A helical minibinder against a Luteibacter Peptidase S74 domain-containing protein

The site posed a problem of mixed chemistry. Its helices offered a long run of leucine, valine and isoleucine side chains bordered by charged and polar groups, while neighbouring strands exposed backbone. A binder had to cover the nonpolar surface without leaving polar groups buried and unpaired. The target was a Peptidase S74 domain-containing protein from Luteibacter, possibly a single domain of it, and the starting design was a 94-residue, three-helix minibinder. All structures and binding effects reported here were computed, not measured.

Target sequence: MAIADERLMSNLREMTDCLPCVKALKPLRVFDKTTGRETIAIGAAASQACIPELISSGADGFQRLDYELLTVRLIGAVKTLADQVEALQAQVQGGGGTA

Starting design: MSLKDIMKELIDAASAMDEAVNGDDDDESGLKKILKKIAKKAKKTIEKIVDKADKADEKGDESYETILRKLAVNIIAVAAKTSKELDALKKAIS

This is the structural model for those sequences.
């Protein structure tokens, strides 16, 4: 069970730039050997490089991805896009306005 | 964090994006019109993605992990596309 109460945390740092890592993730269309079906997945190698906490190794030696934690990062990425829209809107309106 | 919580947070973030660019101006700037279209399209796309996940959850034909995986893949795609569009607009302004 993941912690959420800040009183149980230390060294809190805001993750203000989730978008570059999210853009580096590799959505793939794959054949899932364990089910015998085609499906969509996120490649572990790109995930390990950018957001290593998403990846764990099971006792079988296969890597797994934490899709719940990934979704938290995706919420942050969309919030970053909202911030970029706000900044661009201000620039389009004249940027250097005074008085 | 439940699936319902995730869906709510995604919708709230997408709504914030659209709200950041108010639509009460006259069409004074073509660049502002482009920005408004980018934000609205991204919001609508995210809403469709979330609605699809919500319907899959209600139907019960897919596992929770599969619903999250499909949601994640589609959100990554729209985020990357929207970011590219915003980067292009930023370059045009500078």
């Amino acid at each position: 069970m993941a912690i959420a109460d800040e009183r149980l945390m230390s060294n809190l740092r805001e993750m203000t730039d989730c978008l570059p890592c999210v853009k580096a993730l590799k959505p793939l269309r794959v054949f899932d050997k364990t089910t015998g079906r085609e499906t969509i997945a996120i490649g572990a190698a790109a995930s390990q490089a950018c957001i290593p906490e998403l990846i764990s190794s099971g006792a079988d030696g296969f890597q797994r991805l934490d899709y719940e934690l990934l979704t938290v990062r995706l919420i942050g990425a969309v919030k970053t896009l909202a911030d970029q829209v706000e900044a661009l809107q201000a620039q389009v309106q004249g940027g250097g306005g005074t008085a | 964090m439940s699936l319902k919580d995730i869906m709510k947070e995604l919708i709230d973030a997408a709504s914030a994006m659209d709200e950041a660019v108010n639509g009460d101006d006259d069409d004074e700037s073509g660049l502002k019109k482009i920005l408004k279209k980018i934000a609205k399209k991204a919001k609508k796309t995210i809403e469709k993605i979330v609605d699809k996940a919500d319907k899959a959850d209600e139907k019960g034909d897919e596992s929770y992990e599969t619903i999250l995986r499909k949601l994640a893949v589609n959100i990554i795609a729209v985020a990357a596309k929207t970011s590219k569009e915003l980067d292009a607009l930023k370059k045009a302004i500078s």

Each variant was built on, and compared with, the best design so far, called the incumbent. Swapped residues always belonged to the binder.

Variant 1. Leu31, which rested on target Val92 from helix 2, was changed to Asp. Our model suggested that this swap left recognition of the target essentially unaffected, and the starting design remained the incumbent. Asp31 still touched Val92. Since a short, charged side chain served about as well as leucine, this contact probably contributed little.

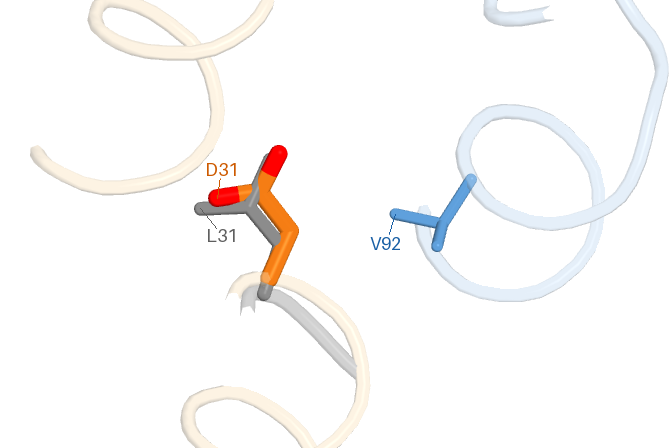
Leu31 to Asp beside target Val92, with the old side chain in gray, the new one in orange and target residues in blue. Here and below, any dashes link polar atoms that lie close in one sampled model; the text goes by what most predictions agree on, which may be fewer bonds.

Variant 2. Helix 3 received Tyr64 to Phe, Glu65 to Ser and Ile76 to Trp. Tyr64 had hydrogen-bonded to target Glu68, Glu65 had grazed Tyr67, and Ile76 had sat against Leu25, Pro27, Ile42 and Leu74. The swaps were expected to weaken the complex greatly and were discarded. No reliable binding arrangement emerged. Tryptophan may have been too bulky for that nonpolar patch, although phenylalanine also lacked the hydroxyl that had bonded to Glu68.

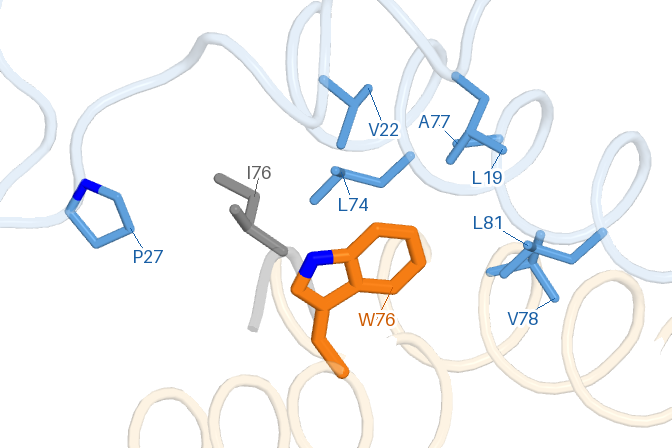
Ile76 to Trp, laid onto the earlier design's pose, among target residues including Val22, Pro27 and Leu74.

Variant 3. Ala79 in helix 3, which only brushed target Leu19 and Leu81, became Val. With this swap, recognition was predicted to continue about unaltered, so the incumbent stood. Val79 packed against target Val22 and Leu81, while binder Arg69 stopped packing against target Ile40. There appeared to be room for a small branched side chain, but no net reward.

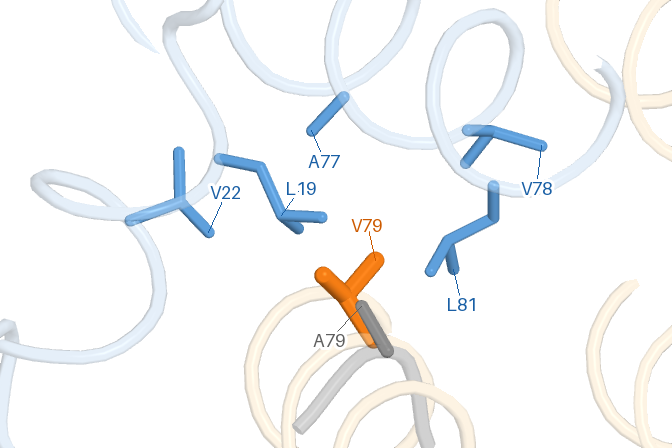
Ala79 to Val near target Leu19, Val22 and Leu81.

Variant 4. The swaps were Arg69 to Phe, Val73 to Ala and Ala79 to Lys, all in helix 3. Arg69 had hydrogen-bonded to target Thr39 and the Ile40 backbone, Val73 had covered Pro27, Ile40 and Ile42, and Ala79 had lain near Leu19 and Leu81. The prediction flagged a large affinity loss, and the set was dropped. The binder could not be placed with confidence. Lost hydrogen bonds, reduced packing and a charge facing nonpolar surface were all plausible causes.

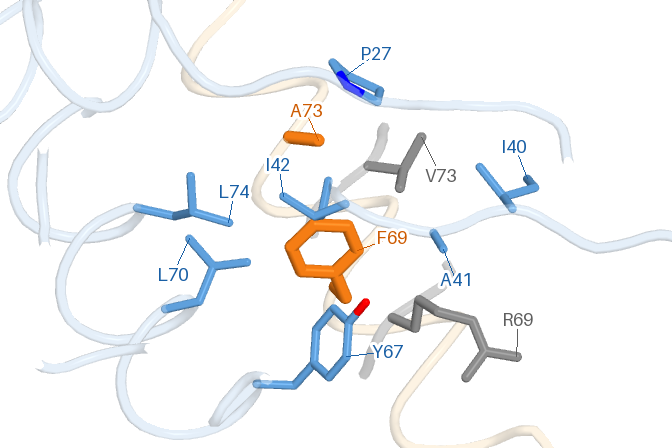
Arg69 to Phe and Val73 to Ala, laid onto the earlier design's pose, near target Pro27, Ile40, Ile42 and Tyr67.

Variant 5. Glu9 to Gln was combined with Asn22 to Lys and Leu68 to Ala. Glu9, in helix 1, had touched target Ile75 and formed a salt bridge with Lys79. Asn22, in a loop, had no stable partner, and Leu68, in helix 3, had lain against target Tyr67 and Glu68. Our model suggested that these swaps enhanced recognition, and the variant became the incumbent. Gln9 kept Ile75 but lost the bridge, Lys22 stayed free, and Ala68 kept only Tyr67. Binder Ile6 and Leu71 newly reached target Val72 and Thr71, respectively. A smaller residue 68 may have let the helices settle differently, but no swap was tested alone.

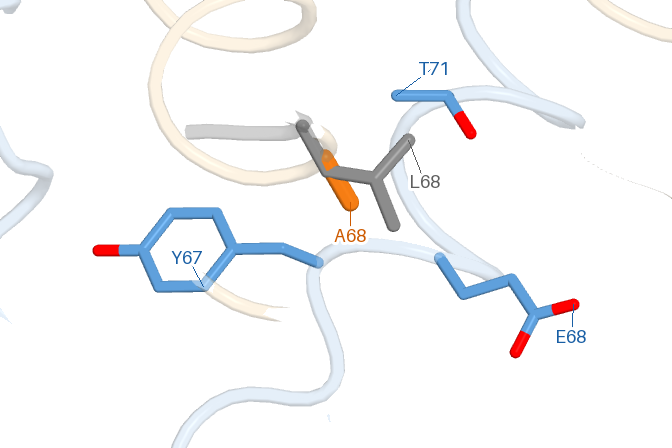
Leu68 to Ala beside target Tyr67, Glu68 and Thr71.

Variant 6. Ala14 in helix 1, in marginal contact with target Val78, was changed to Leu. This was expected to leave the complex about as strong as before, and it was not retained. Leu14 packed against Val78, and binder Ala16 reached target Ala82 and Glu86 as binder Ala20 left Glu86. The larger side chain seemed to redistribute packing more than improve it.

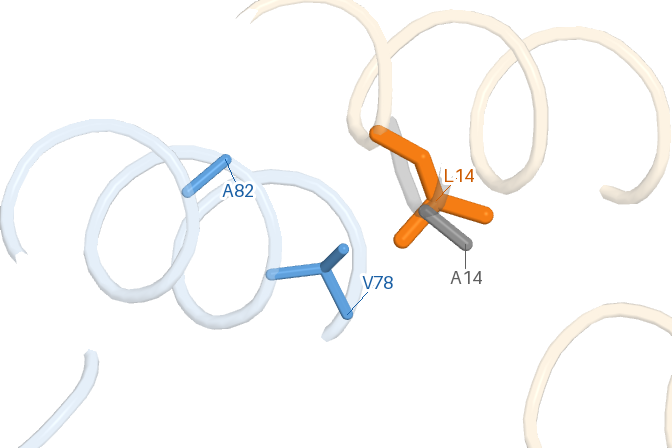
Ala14 to Leu near target Val78 and Ala82.

Variant 7. Gln9 to Glu was paired with Val21 to Ala and Glu65 to Asp. The old residues had touched target Ile75, Val85 and, faintly, Tyr67, respectively. Predicted recognition carried on much as before, leaving the incumbent in place. Glu9 restored the salt bridge to target Lys79, Ala21 barely reached Val85, and Asp65 made no lasting contact. The bridge was probably worth little, as is common near solvent, unless the shortened side chains masked a gain.

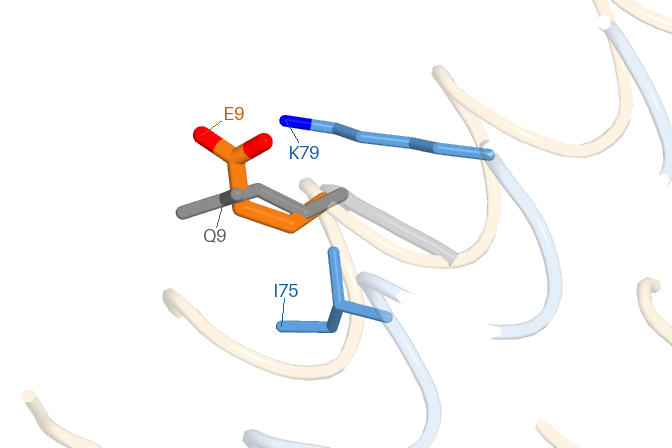
Gln9 to Glu beside target Ile75 and Lys79.

Variant 8. The swaps were Leu35 to Tyr, Arg69 to Ala and Ile76 to Met. Leu35, in helix 2, had covered target Val85, Leu88 and Gln89. Arg69 had bonded to the target strand, and Ile76 had occupied the patch around Leu25 and Ile42. The model flagged an affinity loss, and the swaps were rejected. Tyr35 traded Val85 for Val92, Met76 kept most of the isoleucine's contacts, and Ala69 touched only Tyr67. The missing strand hydrogen bonds were a likely, though unisolated, cause.

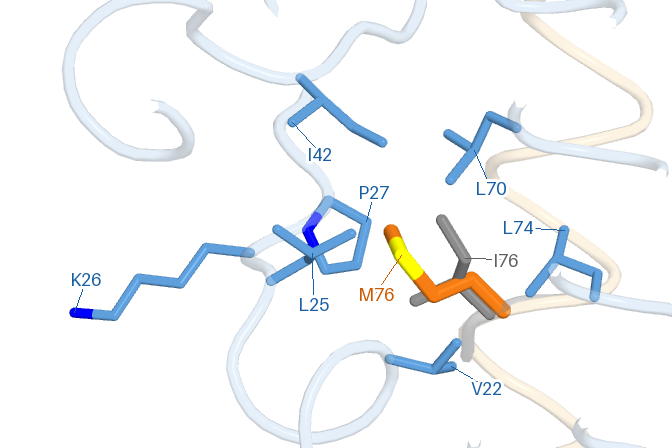
Ile76 to Met among target residues including Val22, Leu25, Pro27, Ile42 and Leu74.

Variant 9. Lys32 to Ala was made with Lys70 to Arg and Thr82 to Ser. Lys32, in helix 2, had skimmed target Gln89, Val92 and Gln93. In helix 3, Lys70 had touched Ile40 and Thr82 had touched Leu81. Our model suggested that the combination hindered recognition, so it was set aside. Arg70 and Ser82 kept those partners, and Ala32 met target Val92 as binder Leu31 lost it. These small shifts did not clearly explain the decline.

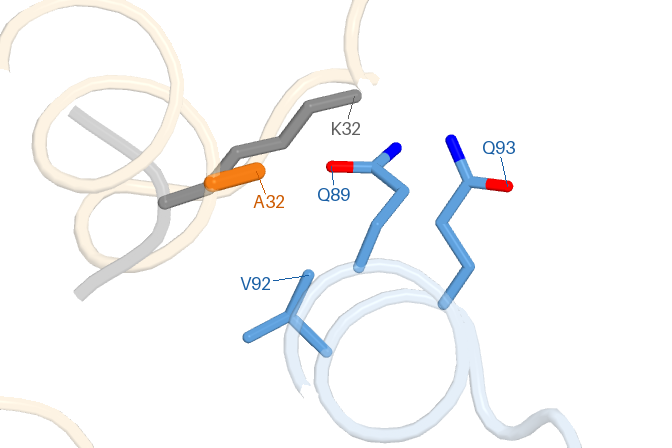
Lys32 to Ala near target Gln89, Val92 and Gln93.

Variant 10. Helix 3 received Glu65 to Phe, Arg69 to Gln and Ala72 to Ile. Glu65 had grazed target Tyr67, Arg69 had bonded to Thr39 and Ile40, and Ala72 had rested on Leu70. The swaps were expected to weaken the complex and were not kept. Phe65 packed against Tyr67, and Ile72 spread across Tyr67, Leu70, Thr71 and Leu74. Gln69 hydrogen-bonded to Tyr67 instead of the strand. The added packing may have failed to replace arginine's bonds, or may itself have crowded the site, since binder Leu71 lost target Thr71.

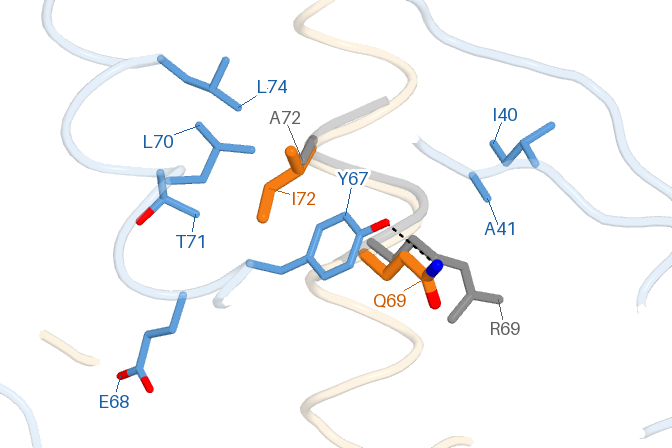
Ala72 to Ile and Arg69 to Gln near target Ile40, Tyr67, Leu70, Thr71 and Leu74.

Variant 11. Arg69 to Phe was combined with Ala79 to Leu and Leu86 to Phe, all in helix 3. Arg69 had bonded to the strand, Ala79 had brushed target Val22 and Leu81, and Leu86 had covered Val85 and Leu88. Recognition was predicted to deteriorate sharply, and the incumbent stayed. Phe69 lay against target Ile40, Ala41 and Tyr67 without hydrogen bonds. Leu79 packed against Val22, Val78 and Leu81, and Phe86 added Leu81, but binder Met17 lost target Val85. Extra bulk may have displaced existing packing while the strand's polar groups lost their partner.

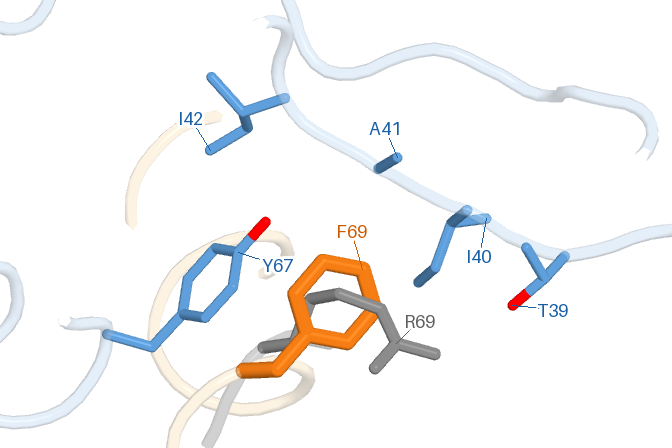
Arg69 to Phe beside target Thr39, Ile40, Ala41, Ile42 and Tyr67.

Variant 12. Ile76 to Thr was made alone. The isoleucine had touched target Val22, Leu25, Pro27, Ile42, Leu70 and Leu74. The prediction flagged an affinity gain, and this variant became the incumbent. Thr76 touched only Leu25 and Ile42, and binder Ala72 took over target Tyr67 from binder Ala68. Threonine is branched like isoleucine but smaller, so it may have relieved crowding. That reading also fitted the declines with Trp and Met here, although those had accompanied other swaps.

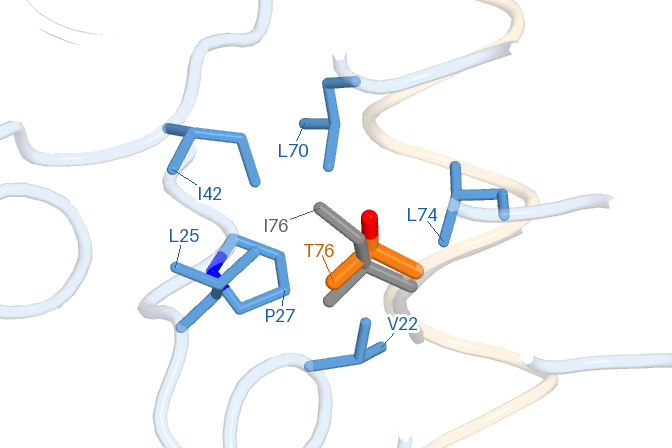
Ile76 to Thr among target Val22, Leu25, Pro27, Ile42, Leu70 and Leu74.

Variant 13. Lys32, loosely adjacent to target Gln89, Val92 and Gln93, was changed to Gln. Our model suggested no appreciable effect on recognition, and the swap was not adopted. Gln32 hydrogen-bonded to Gln89 and packed against Val92, but binder Val21 and Ala39 both lost target Val85, and Val21 also lost Gln89. The gains and losses may have cancelled.

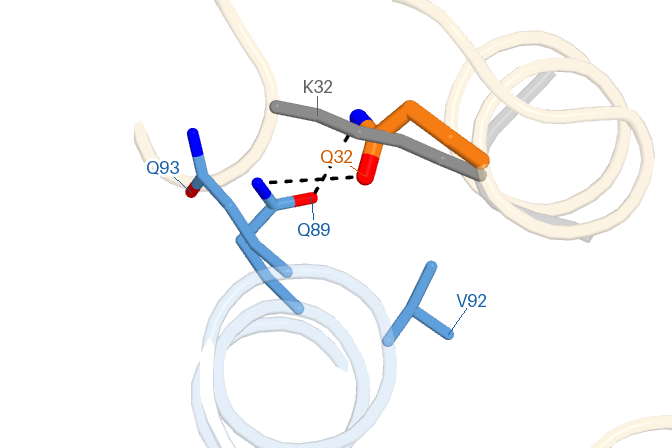
Lys32 to Gln near target Gln89, Val92 and Gln93.

Variant 14. Met7 to Ala and Leu31 to His were made together with Lys32 to Gln. Met7, in helix 1, had no persistent target contact, Leu31 had rested on target Val92, and Lys32 had grazed the same region. The complex was expected to be essentially unchanged, so the incumbent remained. Ala7 stayed clear of the target, His31 kept Val92, and Gln32 again bonded to Gln89. This end of helix 2 appeared tolerant of polar side chains.

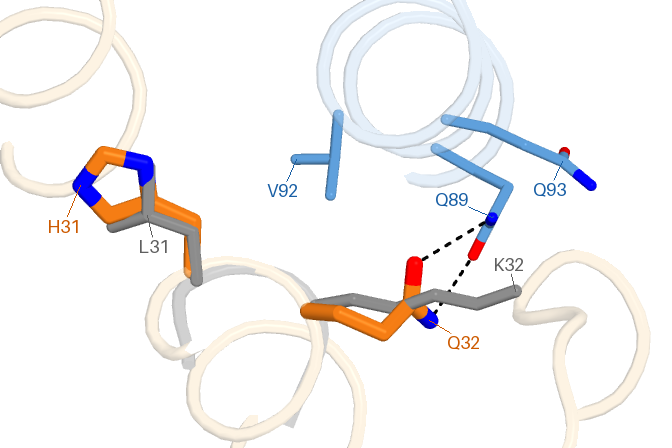
Lys32 to Gln and Leu31 to His near target Gln89, Val92 and Gln93.

Variant 15. Leu31 to His was combined with Ala77 to Ile and Val78 to Ala. Leu31 had touched target Val92. In helix 3, Ala77 had brushed target Pro27, and Val78 had faced no regular partner. Recognition was predicted to hold roughly steady, and none of the swaps was kept. His31 barely reached Val92, and Ala78 remained out of contact. Ile77 packed against Pro27 as binder Val73 lost it, apparently exchanging one contact for another.

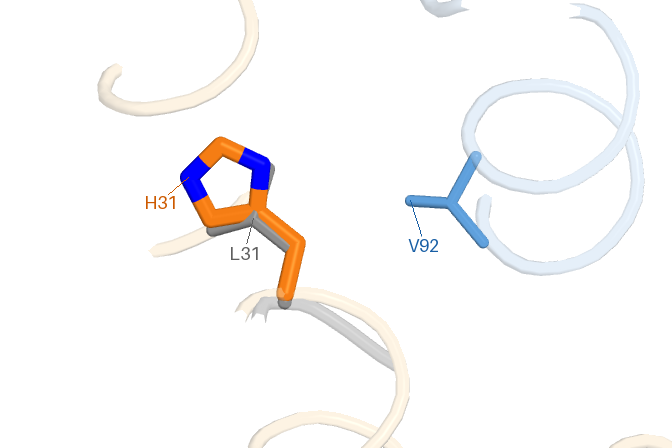
Leu31 to His beside target Val92.

Variant 16. The swaps were Met17 to Lys, Ala79 to Leu and Ile93 to Val. Met17, in helix 1, had covered target Leu81, Ala82 and Val85. Ala79 had lain near Leu19, Val22 and Leu81, and Ile93, late in helix 3, had touched Gln91 and Val92. The model flagged an affinity loss, and the variant was rejected. Lys17 formed salt bridges with target Asp83 and Glu86 but left Leu81 and Val85. Leu79 packed against Val22, Ala77, Val78 and Leu81, and Val93 traded Val92 for Leu88. The bridges may not have repaid the lost nonpolar cover, although Leu79 could also have crowded the interface.

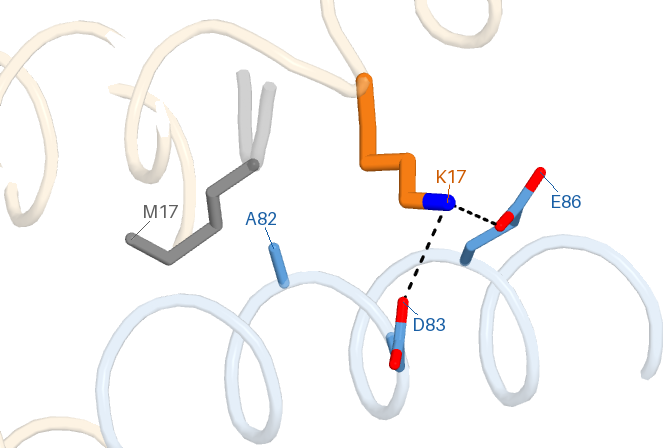
Met17 to Lys, with the old binder laid onto the new pose, near target Ala82, Asp83 and Glu86.

The best design overall was variant 12, which carried Glu9 to Gln, Asn22 to Lys, Leu68 to Ala and Ile76 to Thr. It was predicted to bind far better than the starting design, and its interface was modelled with confidence.

Final design: MSLKDIMKQLIDAASAMDEAVKGDDDDESGLKKILKKIAKKAKKTIEKIVDKADKADEKGDESYETIARKLAVNITAVAAKTSKELDALKKAIS

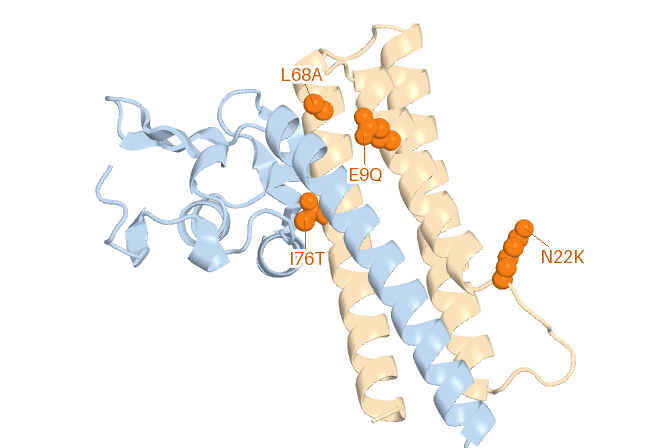
The whole final complex, with the target in pale blue, the binder in pale orange and side chains that differ from the start as orange spheres.

The predictions favored nonpolar cover along the target helix from Thr71 to Val92, supplied by binder Ile6, Leu10, Met17, Leu35, Ile75 and Leu86, with binder Val73 over target Pro27, Ile40 and Ile42. They also favored Arg69, whose long side chain hydrogen-bonded to target Thr39 and the Ile40 backbone. Every variant replacing it fared worse, though each carried other swaps. The final model also paired binder Tyr64 with target Glu68, and binder Ser83 and Asp87 with target Lys23, but these bonds were never tested individually.

Along helix 3, the predictions favored modest side chains: Thr at 76, the only improvement traced to a single swap, Ala or Val at 79, and possibly Ala at 68. Binder positions 14, 31 and 32 offered little to gain, and the salt bridge from position 9 appeared dispensable. The changes to avoid, all judged from combined swaps, were bulk at 76 or 79, a charge in place of Met17, and any residue at 69 that gave up the hydrogen bonds to the target strand.